User: What can a binder do with an arginine at the very end of a target's chain? The target here is a GAF domain-containing protein from bacteria, and the binder is an 83-residue minibinder.
Target sequence: MELNAIAAHHAAITQKLNQIATDSGLHSLLVMQSMPNEMVVFAANTQEIYSPGDAGPKSNQAGCHELYCERVIDTNQPLLVGDARTDAEWQGNEDLVKFDLGTYYGVPIHCQGQAVGTVCALNRSPVDFHQGRPSVVEQIDALRAEIEALLHQESAR
Starting binder: SDKEFQEFYRYVFKYIIEMVDNGVSLEEFKEAYEIFKEFVKELENLDLSEKGKKALEYILSMFESVLEELEEKDEEKKKKKNN

Predicted complex (target, then binder):
Amino acid sequence: MELNAIAAHHAAITQKLNQIATDSGLHSLLVMQSMPNEMVVFAANTQEIYSPGDAGPKSNQAGCHELYCERVIDTNQPLLVGDARTDAEWQGNEDLVKFDLGTYYGVPIHCQGQAVGTVCALNRSPVDFHQGRPSVVEQIDALRAEIEALLHQESAR
Amino acid sequence: SDKEFQEFYRYVFKYIIEMVDNGVSLEEFKEAYEIFKEFVKELENLDLSEKGKKALEYILSMFESVLEELEEKDEEKKKKKNN
Repeated sequence: MELNAIAAHHAAITQKLNQIATDSGLHSLLVMQSMPNEMVVFAANTQEIYSPGDAGPKSNQAGCHELYCERVIDTNQPLLVGDARTDAEWQGNEDLVKFDLGTYYGVPIHCQGQAVGTVCALNRSPVDFHQGRPSVVEQIDALRAEIEALLHQESAR
Repeated sequence: SDKEFQEFYRYVFKYIIEMVDNGVSLEEFKEAYEIFKEFVKELENLDLSEKGKKALEYILSMFESVLEELEEKDEEKKKKKNN
């Protein structure tokens, strides 16, 4: 089961992403879907780069560099990138090169023990994702848990 | 192919999200679902791969999940009006 099963909740999820972005000042708050060869935007806060249905190819495609969310899916672990500009692992990353989005925090969304998507934040300038009350980390973790609960309800139907 | 499936999924996903975010009525969504089911029947006349069949199931489940949610909301409205 994938995030497509909770499409009816898209507006509510988008509103929470917008609230986190407004409260934190971060550029992008996203929920991403994992497909075999690409990451697809499920929901995004209001900003100029990402819209629902936009896609970025995964590094299994010729000439494509690893995406931040691709790493989260493949490792099934949170990822924090303080500043990709200073990290050789992220050279050529499309979000960094095209949009100057070098700062990332993301967590996997689980359904039936598998990572099916991510909840994440991106910013151009480095930030401390743990600062604040609640912190961005705490807010992203809460939204991830809420989405996982929705997916669990759909799988029980 | 995987690329064709991904493009079709993204198209249908965008279509459904637009309807939901704009407050589509239960009746309007039912019409869209019936039209889509007729389209799927025409595709069954093609020799689809196992990946193609799974892709159609995935898209149909998206329609059905949204329909179920809209039906629940409509039933709750009717109960509140009758009370």
How does this design treat that arginine, R157, and the rest of the site?

Expert: It surrounds R157 with acid: the binder's E68, E69 and E72, all on helix 3, form salt bridges with it. The target's E154 lies close to E68 and E69, so like charges also meet there. Further along helix 3, Y58, S61, M62, S65 and V66 cover the target's first residues, from E2 to A8. Helix 1 handles the rest: Q6 and R10 meet E38, Y9 meets N4, Q33 and M35, F13 sits on F42, P52 and G53, and I17 and D21 reach H10. No assay stands behind any of this; the structures and every effect on binding are a model's predictions.

User: Start with D21 on helix 1, which hydrogen-bonds to the target's H10. What does the mutation D to Q at position 21 do?

Expert: The modelled interaction gets much weaker, so the baseline stays the starting design. The model finds no placement of this mutant it can trust, so there are no new contacts to read. Q can still hydrogen-bond, but it is longer and lacks D's negative charge, which probably suits a histidine better.

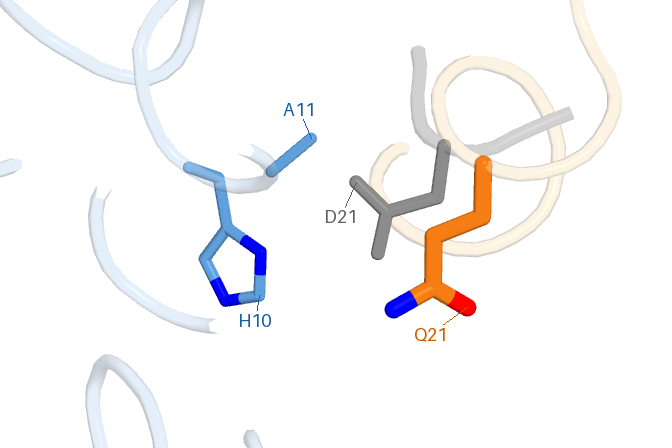
D to Q at position 21, with the old side chain in gray, the new one in orange and the target's H10 and A11 in blue. These views use one predicted model apiece and draw its polar contacts as dashes; the text follows the consensus of the predictions, so the two can differ.

User: Next, a double mutant: F to N at position 13 and V to P at position 24. F13 packs against the target's F42, P52 and G53, while V24, in a loop, has no steady contact.

Expert: Again the modelled interaction gets much weaker, and the baseline is kept. No reliable pose emerges. A small polar N is a poor replacement for an aromatic ring beside F42 and P52, which may be part of the cause, but the pair doesn't separate that from the effect of a proline in the loop.

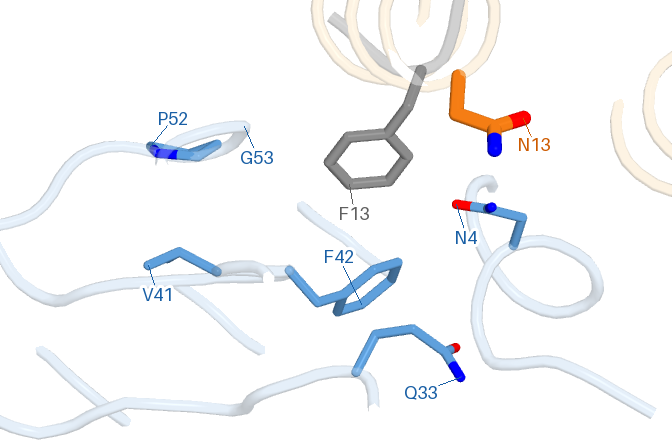
F to N at position 13, with the target's N4, Q33, V41, F42, P52 and G53 drawn.

User: What if position 13 goes from F to E, together with V to T at position 20? V20 rests on the target's A8.

Expert: This mutant's modelled interaction is much weaker too, and the baseline doesn't change. The binder's position can't be predicted with confidence. E would bring a charge to a largely nonpolar patch, a likely handicap, though V20 changes at the same time and its share is unknown.

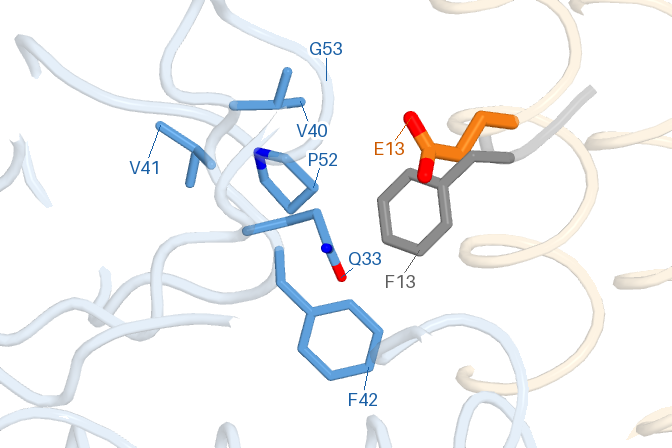
F to E at position 13, with the target's Q33, V40, V41, F42, P52 and G53 drawn.

User: Then keep position 13 aromatic and change nothing else: F to W, facing the same F42, P52 and G53.

Expert: Much weaker is the prediction for the modelled interaction here as well, so the baseline holds. With one mutation, the loss belongs to position 13. The pose is too uncertain to show where W goes. Since W is also aromatic, its extra bulk is the likelier problem.

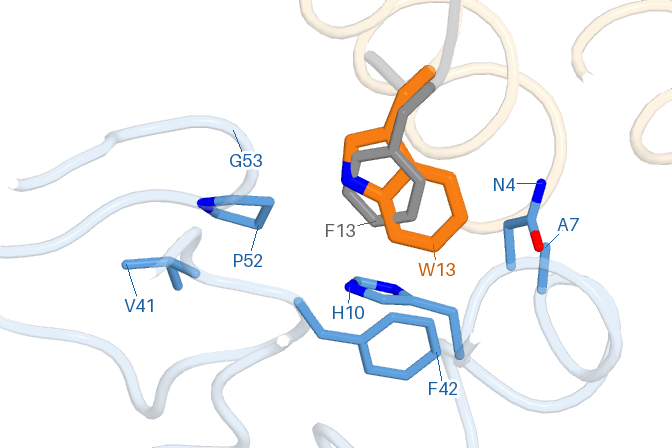
F to W at position 13, with the target's N4, A7, H10, V41, F42, P52 and G53 drawn.

User: One helical turn further on is I17, which packs on the target's H10. How does I to M at position 17 fare?

Expert: Poorly: the modelled interaction gets much weaker, and the baseline remains. No dependable placement comes out, so the contacts can't say why. Both side chains are nonpolar; the difference is shape, with M longer and more flexible than the branched I.

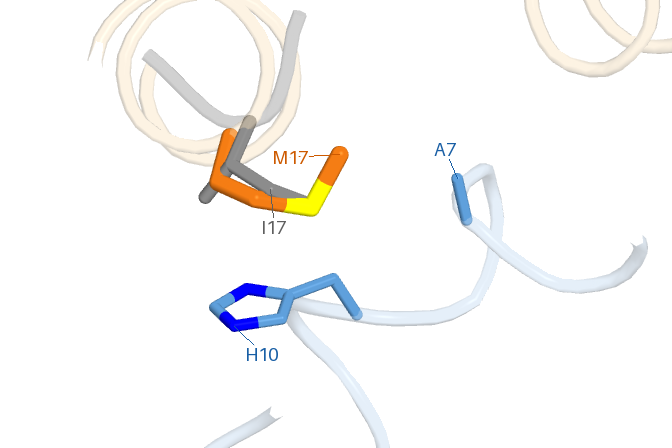
I to M at position 17, with the target's A7 and H10 drawn.

User: Now R10 on helix 1. It forms a salt bridge with the target's E38 and packs on V40 and A55. What follows from R to N at position 10?

Expert: The modelled interaction gets weaker, though not drastically, and the baseline stands. N10 touches only V40. Nearby, the binder's Y9 no longer packs on N4 or Q33, and K14 leaves G53. N is short and uncharged, so it can't replace the salt bridge to E38, which probably accounts for part of the loss.

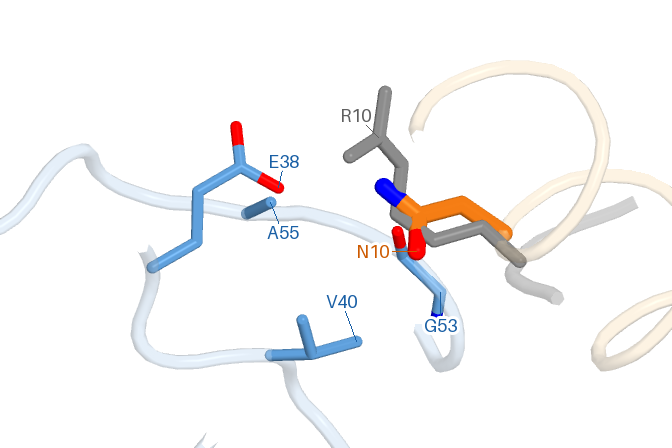
R to N at position 10, with the target's E38, V40, G53 and A55 drawn.

User: Consider two mutations together: I to Y at position 17 and M to F at position 62. I17 packs on H10, and M62, on helix 3, packs on the target's N4 and A7.

Expert: The modelled interaction becomes much weaker, and the baseline is unchanged. The model can't settle on a pose. Both mutations put an aromatic ring where a flexible or branched chain was, so a poor fit is plausible, but the pair doesn't show which one matters more.

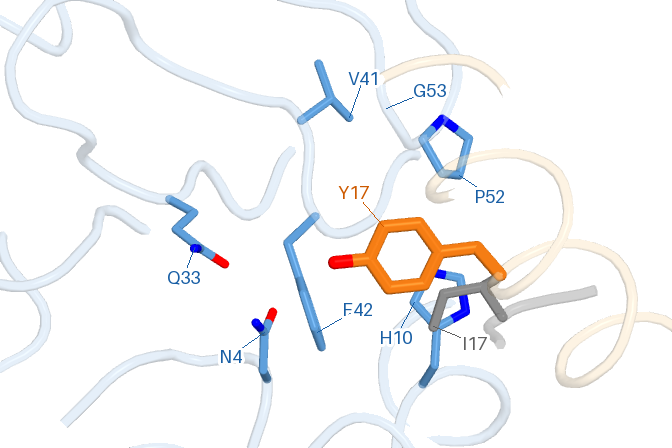
I to Y at position 17, with the target's N4, H10, Q33, V41, F42, P52 and G53 drawn.

User: Y9 packs on N4, Q33 and M35 and hydrogen-bonds to Q33. What does Y to F at position 9 change, given that only the hydroxyl goes?

Expert: Enough to make the modelled interaction weaker, so the baseline stays. F9 keeps no steady contact with the target at all. The binder's Q6, R10 and K14 each lose packing too, while Y58 gains some on Q33. F can't make the hydrogen bond to Q33, and that bond may help hold the ring in place.

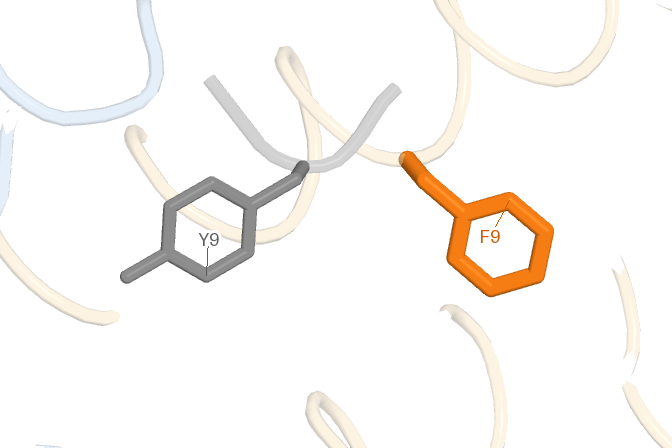
Y to F at position 9, with the old binder laid onto the new pose and no target residue close enough to be drawn.

User: Another pair: F to L at position 5 and M to S at position 62. F5 has no steady contact, and M62 packs on N4 and A7.

Expert: The result is a much weaker modelled interaction, and the baseline is retained. There is no trustworthy pose. S is small and polar, so it would fill less of the space beside A7; that may contribute, but the F5 mutation isn't tested separately.

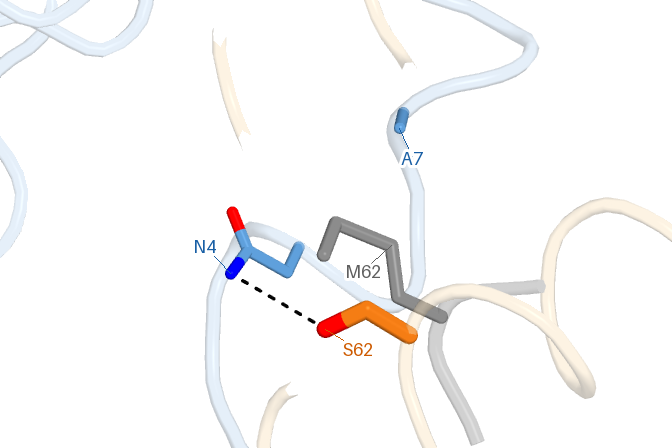
M to S at position 62, with the target's N4 and A7 drawn.

User: Back to the arginine at the chain's end. F to I at position 5 comes with E to Q at position 68, where E68 has a salt bridge with R157 but also sits near E154.

Expert: The modelled interaction stays about the same, and the baseline isn't replaced. Q68 still packs on R157 and now hydrogen-bonds to it, while I5 touches nothing steadily. Elsewhere, Q6 gains a hydrogen bond to E38 and Y9 loses its packing on Q33. A neutral Q gives up the salt bridge but also the repulsion from E154, and the two may roughly cancel.

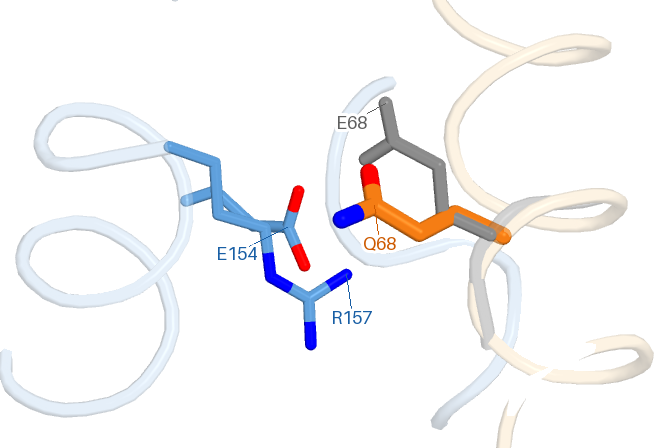
E to Q at position 68, with the target's E154 and R157 drawn.

User: What about F to Y at position 5 with Y to E at position 58? Y58 packs on E2 and N4 and hydrogen-bonds to N4 through both its side chain and its backbone.

Expert: There is little change in the modelled interaction, so the baseline stays put. E58 keeps only a faint contact with N4, S61 loses its hydrogen bond there, and Y5 has no steady contact. Y9 gains a hydrogen bond to N4 and Q6 one to E38, which may offset the losses.

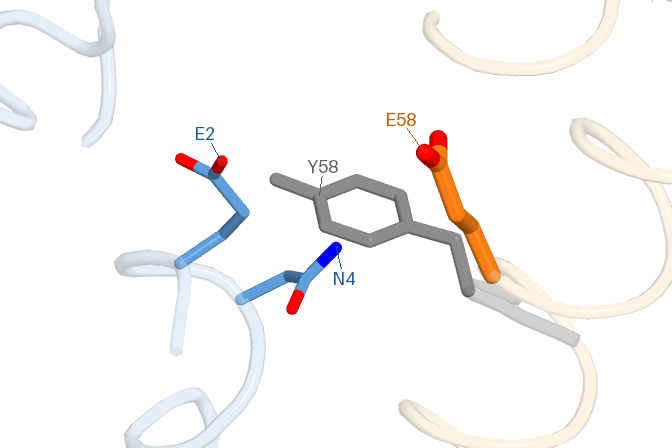
Y to E at position 58, with the target's E2 and N4 drawn.

User: S61, on helix 3, hydrogen-bonds to the target's N4. What does S to E at position 61 do?

Expert: The modelled interaction gets stronger, and this mutant becomes the baseline. E61 also hydrogen-bonds to N4, while Y58 loses its packing on that residue. The listed contacts therefore don't explain the gain; at most, they show that the longer, charged side chain is accommodated beside N4.

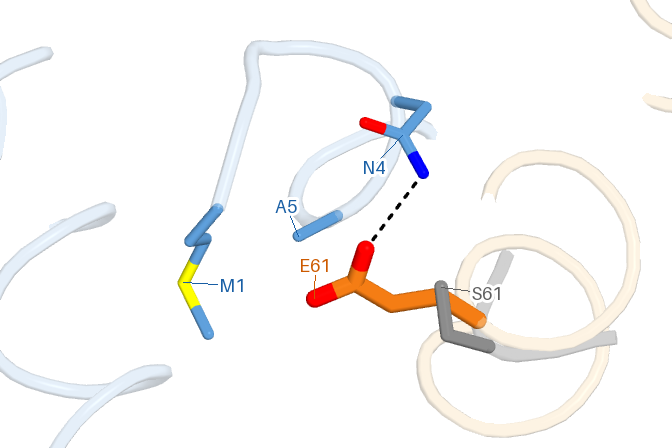
S to E at position 61, with the target's M1, N4 and A5 drawn.

User: With E61 in place, try a spot away from the interface: F to K at position 39, on helix 2, where F39 has no steady target contact.

Expert: The modelled interaction is practically level, and the baseline keeps E61 without this mutation. K39 doesn't touch the target steadily either, which fits the small effect.

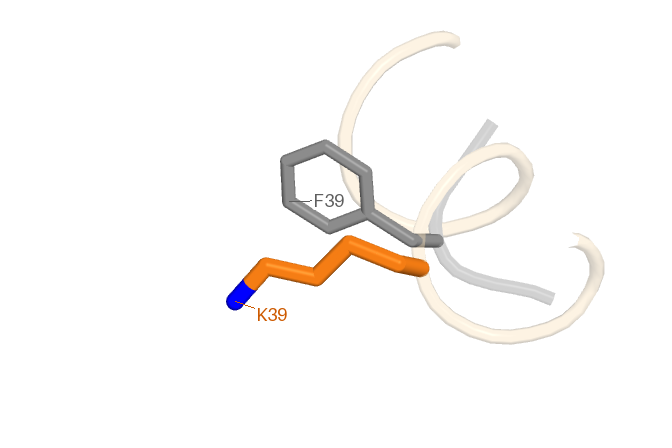
F to K at position 39, with no target residue close enough to be drawn.

User: Now two tyrosines: R to Y at position 10 and E to Y at position 68. R10 holds E38 by a salt bridge and packs on V40 and A55; E68 pairs with R157.

Expert: The modelled interaction gets weaker, and the baseline is kept. Y10 actually covers more, packing on M35, E38, V40 and A55 and hydrogen-bonding to E38, and Y68 still packs on R157. But Y is uncharged, so both salt bridges vanish, a plausible cost that the added packing doesn't repay. The pair can't divide that cost between the two positions.

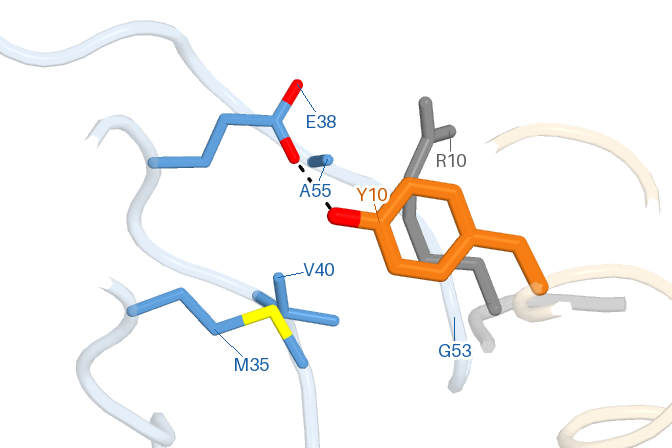
R to Y at position 10, with the target's M35, E38, V40, G53 and A55 drawn.

User: F to L at position 13 comes next, paired with S to N at position 65. F13 covers F42, P52 and G53. S65 packs on A5 and hydrogen-bonds to E154 and to the backbone of A5.

Expert: Much weaker, according to the model, so the baseline doesn't move. L13 keeps F42 but loses P52 and G53. N65 looks busier than S65, adding hydrogen bonds to the backbone of A7 and A8 and packing on I6. The smaller, non-aromatic L is a reasonable suspect, though N65 could also be costly.

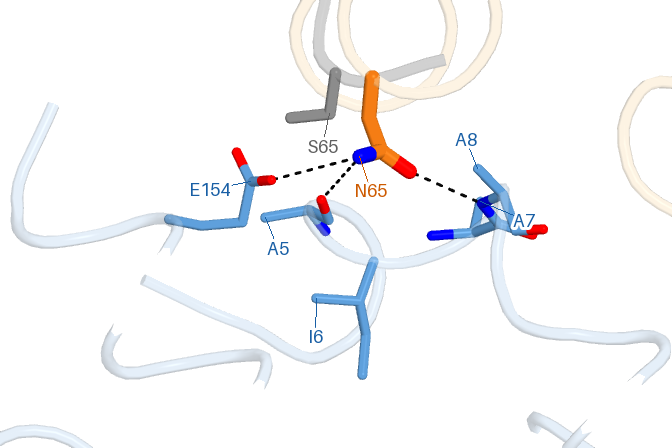
S to N at position 65, with the target's A5, I6, A7, A8 and E154 drawn.

User: And F to N at position 13 with V to I at position 66? V66 packs on A7 and A8.

Expert: The modelled interaction drops sharply, leaving the baseline as it is. No pose is reliable enough to interpret. V to I is a mild change between nonpolar side chains, so polar N at position 13 seems the likelier burden, but that remains an inference.

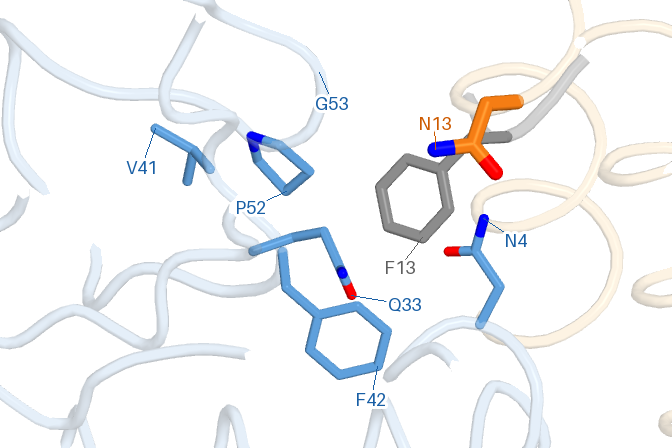
F to N at position 13, with the target's N4, Q33, V41, F42, P52 and G53 drawn.

User: Next, K to N at position 14 and Y to H at position 58. K14 packs on G53. Y58 packs on E2, hydrogen-bonds to it, and makes a backbone hydrogen bond to N4.

Expert: This mutant has a much weaker modelled interaction, and the baseline stays. N14 gains a hydrogen bond to the backbone of P52, but H58 has only slight contact with E2 and N4. Q6 and R10 also lose their hold on E38, and Y9 its packing on N4. H is smaller than Y and may cover less of E2, but the two mutations aren't separated.

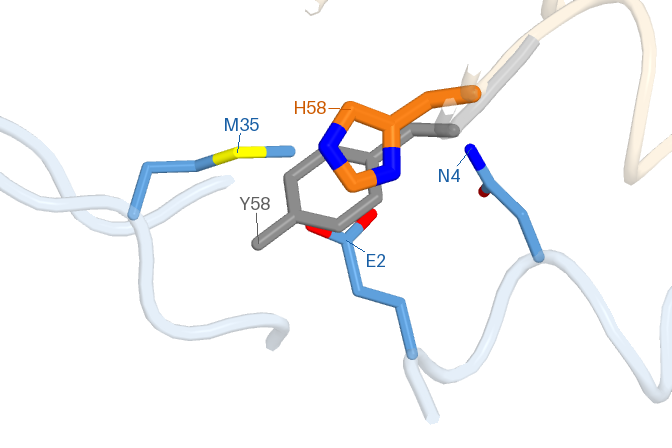
Y to H at position 58, with the target's E2, N4 and M35 drawn.

User: Take two helix 3 residues without steady contacts: K to I at position 51 and L to Y at position 60.

Expert: Here the modelled interaction gets stronger, and both mutations join E61 in the baseline. I51 makes only a slight contact with the target's N37, and Y60 makes none that lasts. Y58 packs on N4 again. That is too little to explain the gain, and neither mutation can claim it alone.

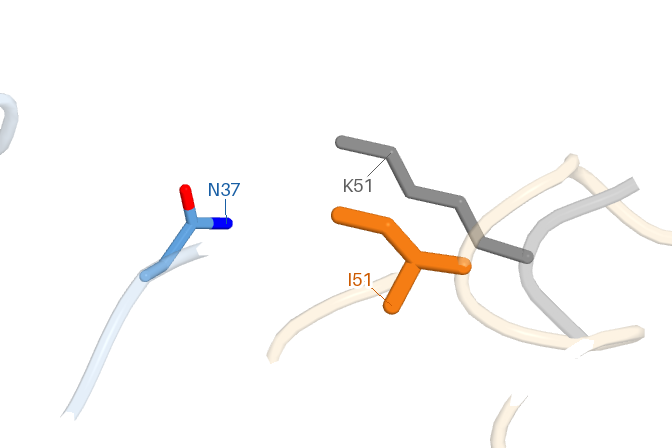
K to I at position 51, with the target's N37 drawn.

User: In this baseline, I17 packs on both H10 and P52. What does I to F at position 17 bring?

Expert: A much weaker modelled interaction, so the baseline stands. F17 packs on A7, H10 and F42 but leaves P52. Around it, K14 gains a salt bridge with D54, while Y9 loses packing on N4 and Q33, and R10 on V40. The contact list isn't plainly poorer; the larger, flat ring may simply fit badly and disturb its neighbours.

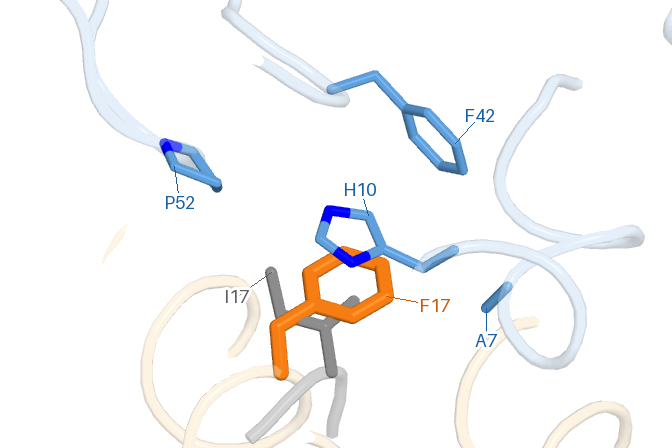
I to F at position 17, with the target's A7, H10, F42 and P52 drawn.

User: Which design is best overall, then?

Expert: The last baseline, which carries S to E at position 61, K to I at position 51 and L to Y at position 60. Its modelled interaction is much stronger than the starting design's.
Final binder: SDKEFQEFYRYVFKYIIEMVDNGVSLEEFKEAYEIFKEFVKELENLDLSEIGKKALEYIYEMFESVLEELEEKDEEKKKKKNN

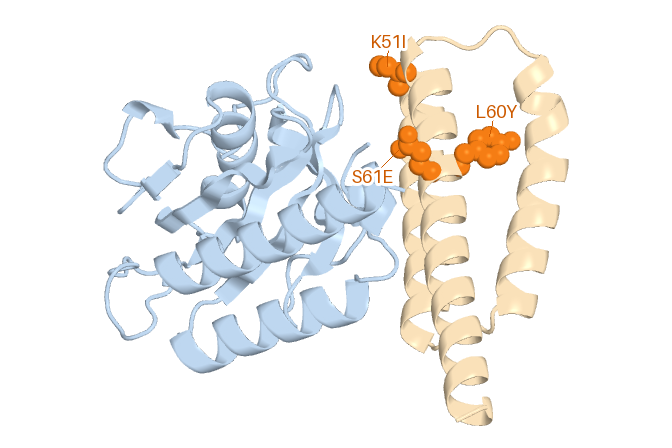
The whole final complex, with the target in pale blue, the binder in pale orange and the side chains that differ from the start as orange spheres.

User: So what does this target want from a binder?

Expert: The predictions favor a helix 1 that is left largely alone. Position 13 wants F, against F42, P52 and G53: W alone is much weaker, and N, E and L do no better in pairs. Position 17 wants the branched, nonpolar I near H10 and P52, since M and F each fail alone and Y fails in a pair. Position 21 wants the acid D for H10. Position 9 wants Y, hydroxyl included, beside Q33. Position 10 wants a positive charge for E38; N alone is weaker, and Y is weaker in a pair.

On helix 3, E at position 61 suits N4. Acids around R157 make sense, yet Q at position 68 is about as good in its pair, so that one charge looks dispensable. M62 is best kept, with some doubt, because both its replacements were tested in pairs. Y58 is unsettled: E was tolerated in one pair, while H was part of a much weaker one. Away from the contacts, position 39 tolerates K, and the gain from I51 and Y60 can only be credited to the two together.

What to avoid is polar or oversized side chains at position 13, reshaping position 17, and judging a mutation by its number of contacts: several mutants here gain contacts and are still predicted to bind less well.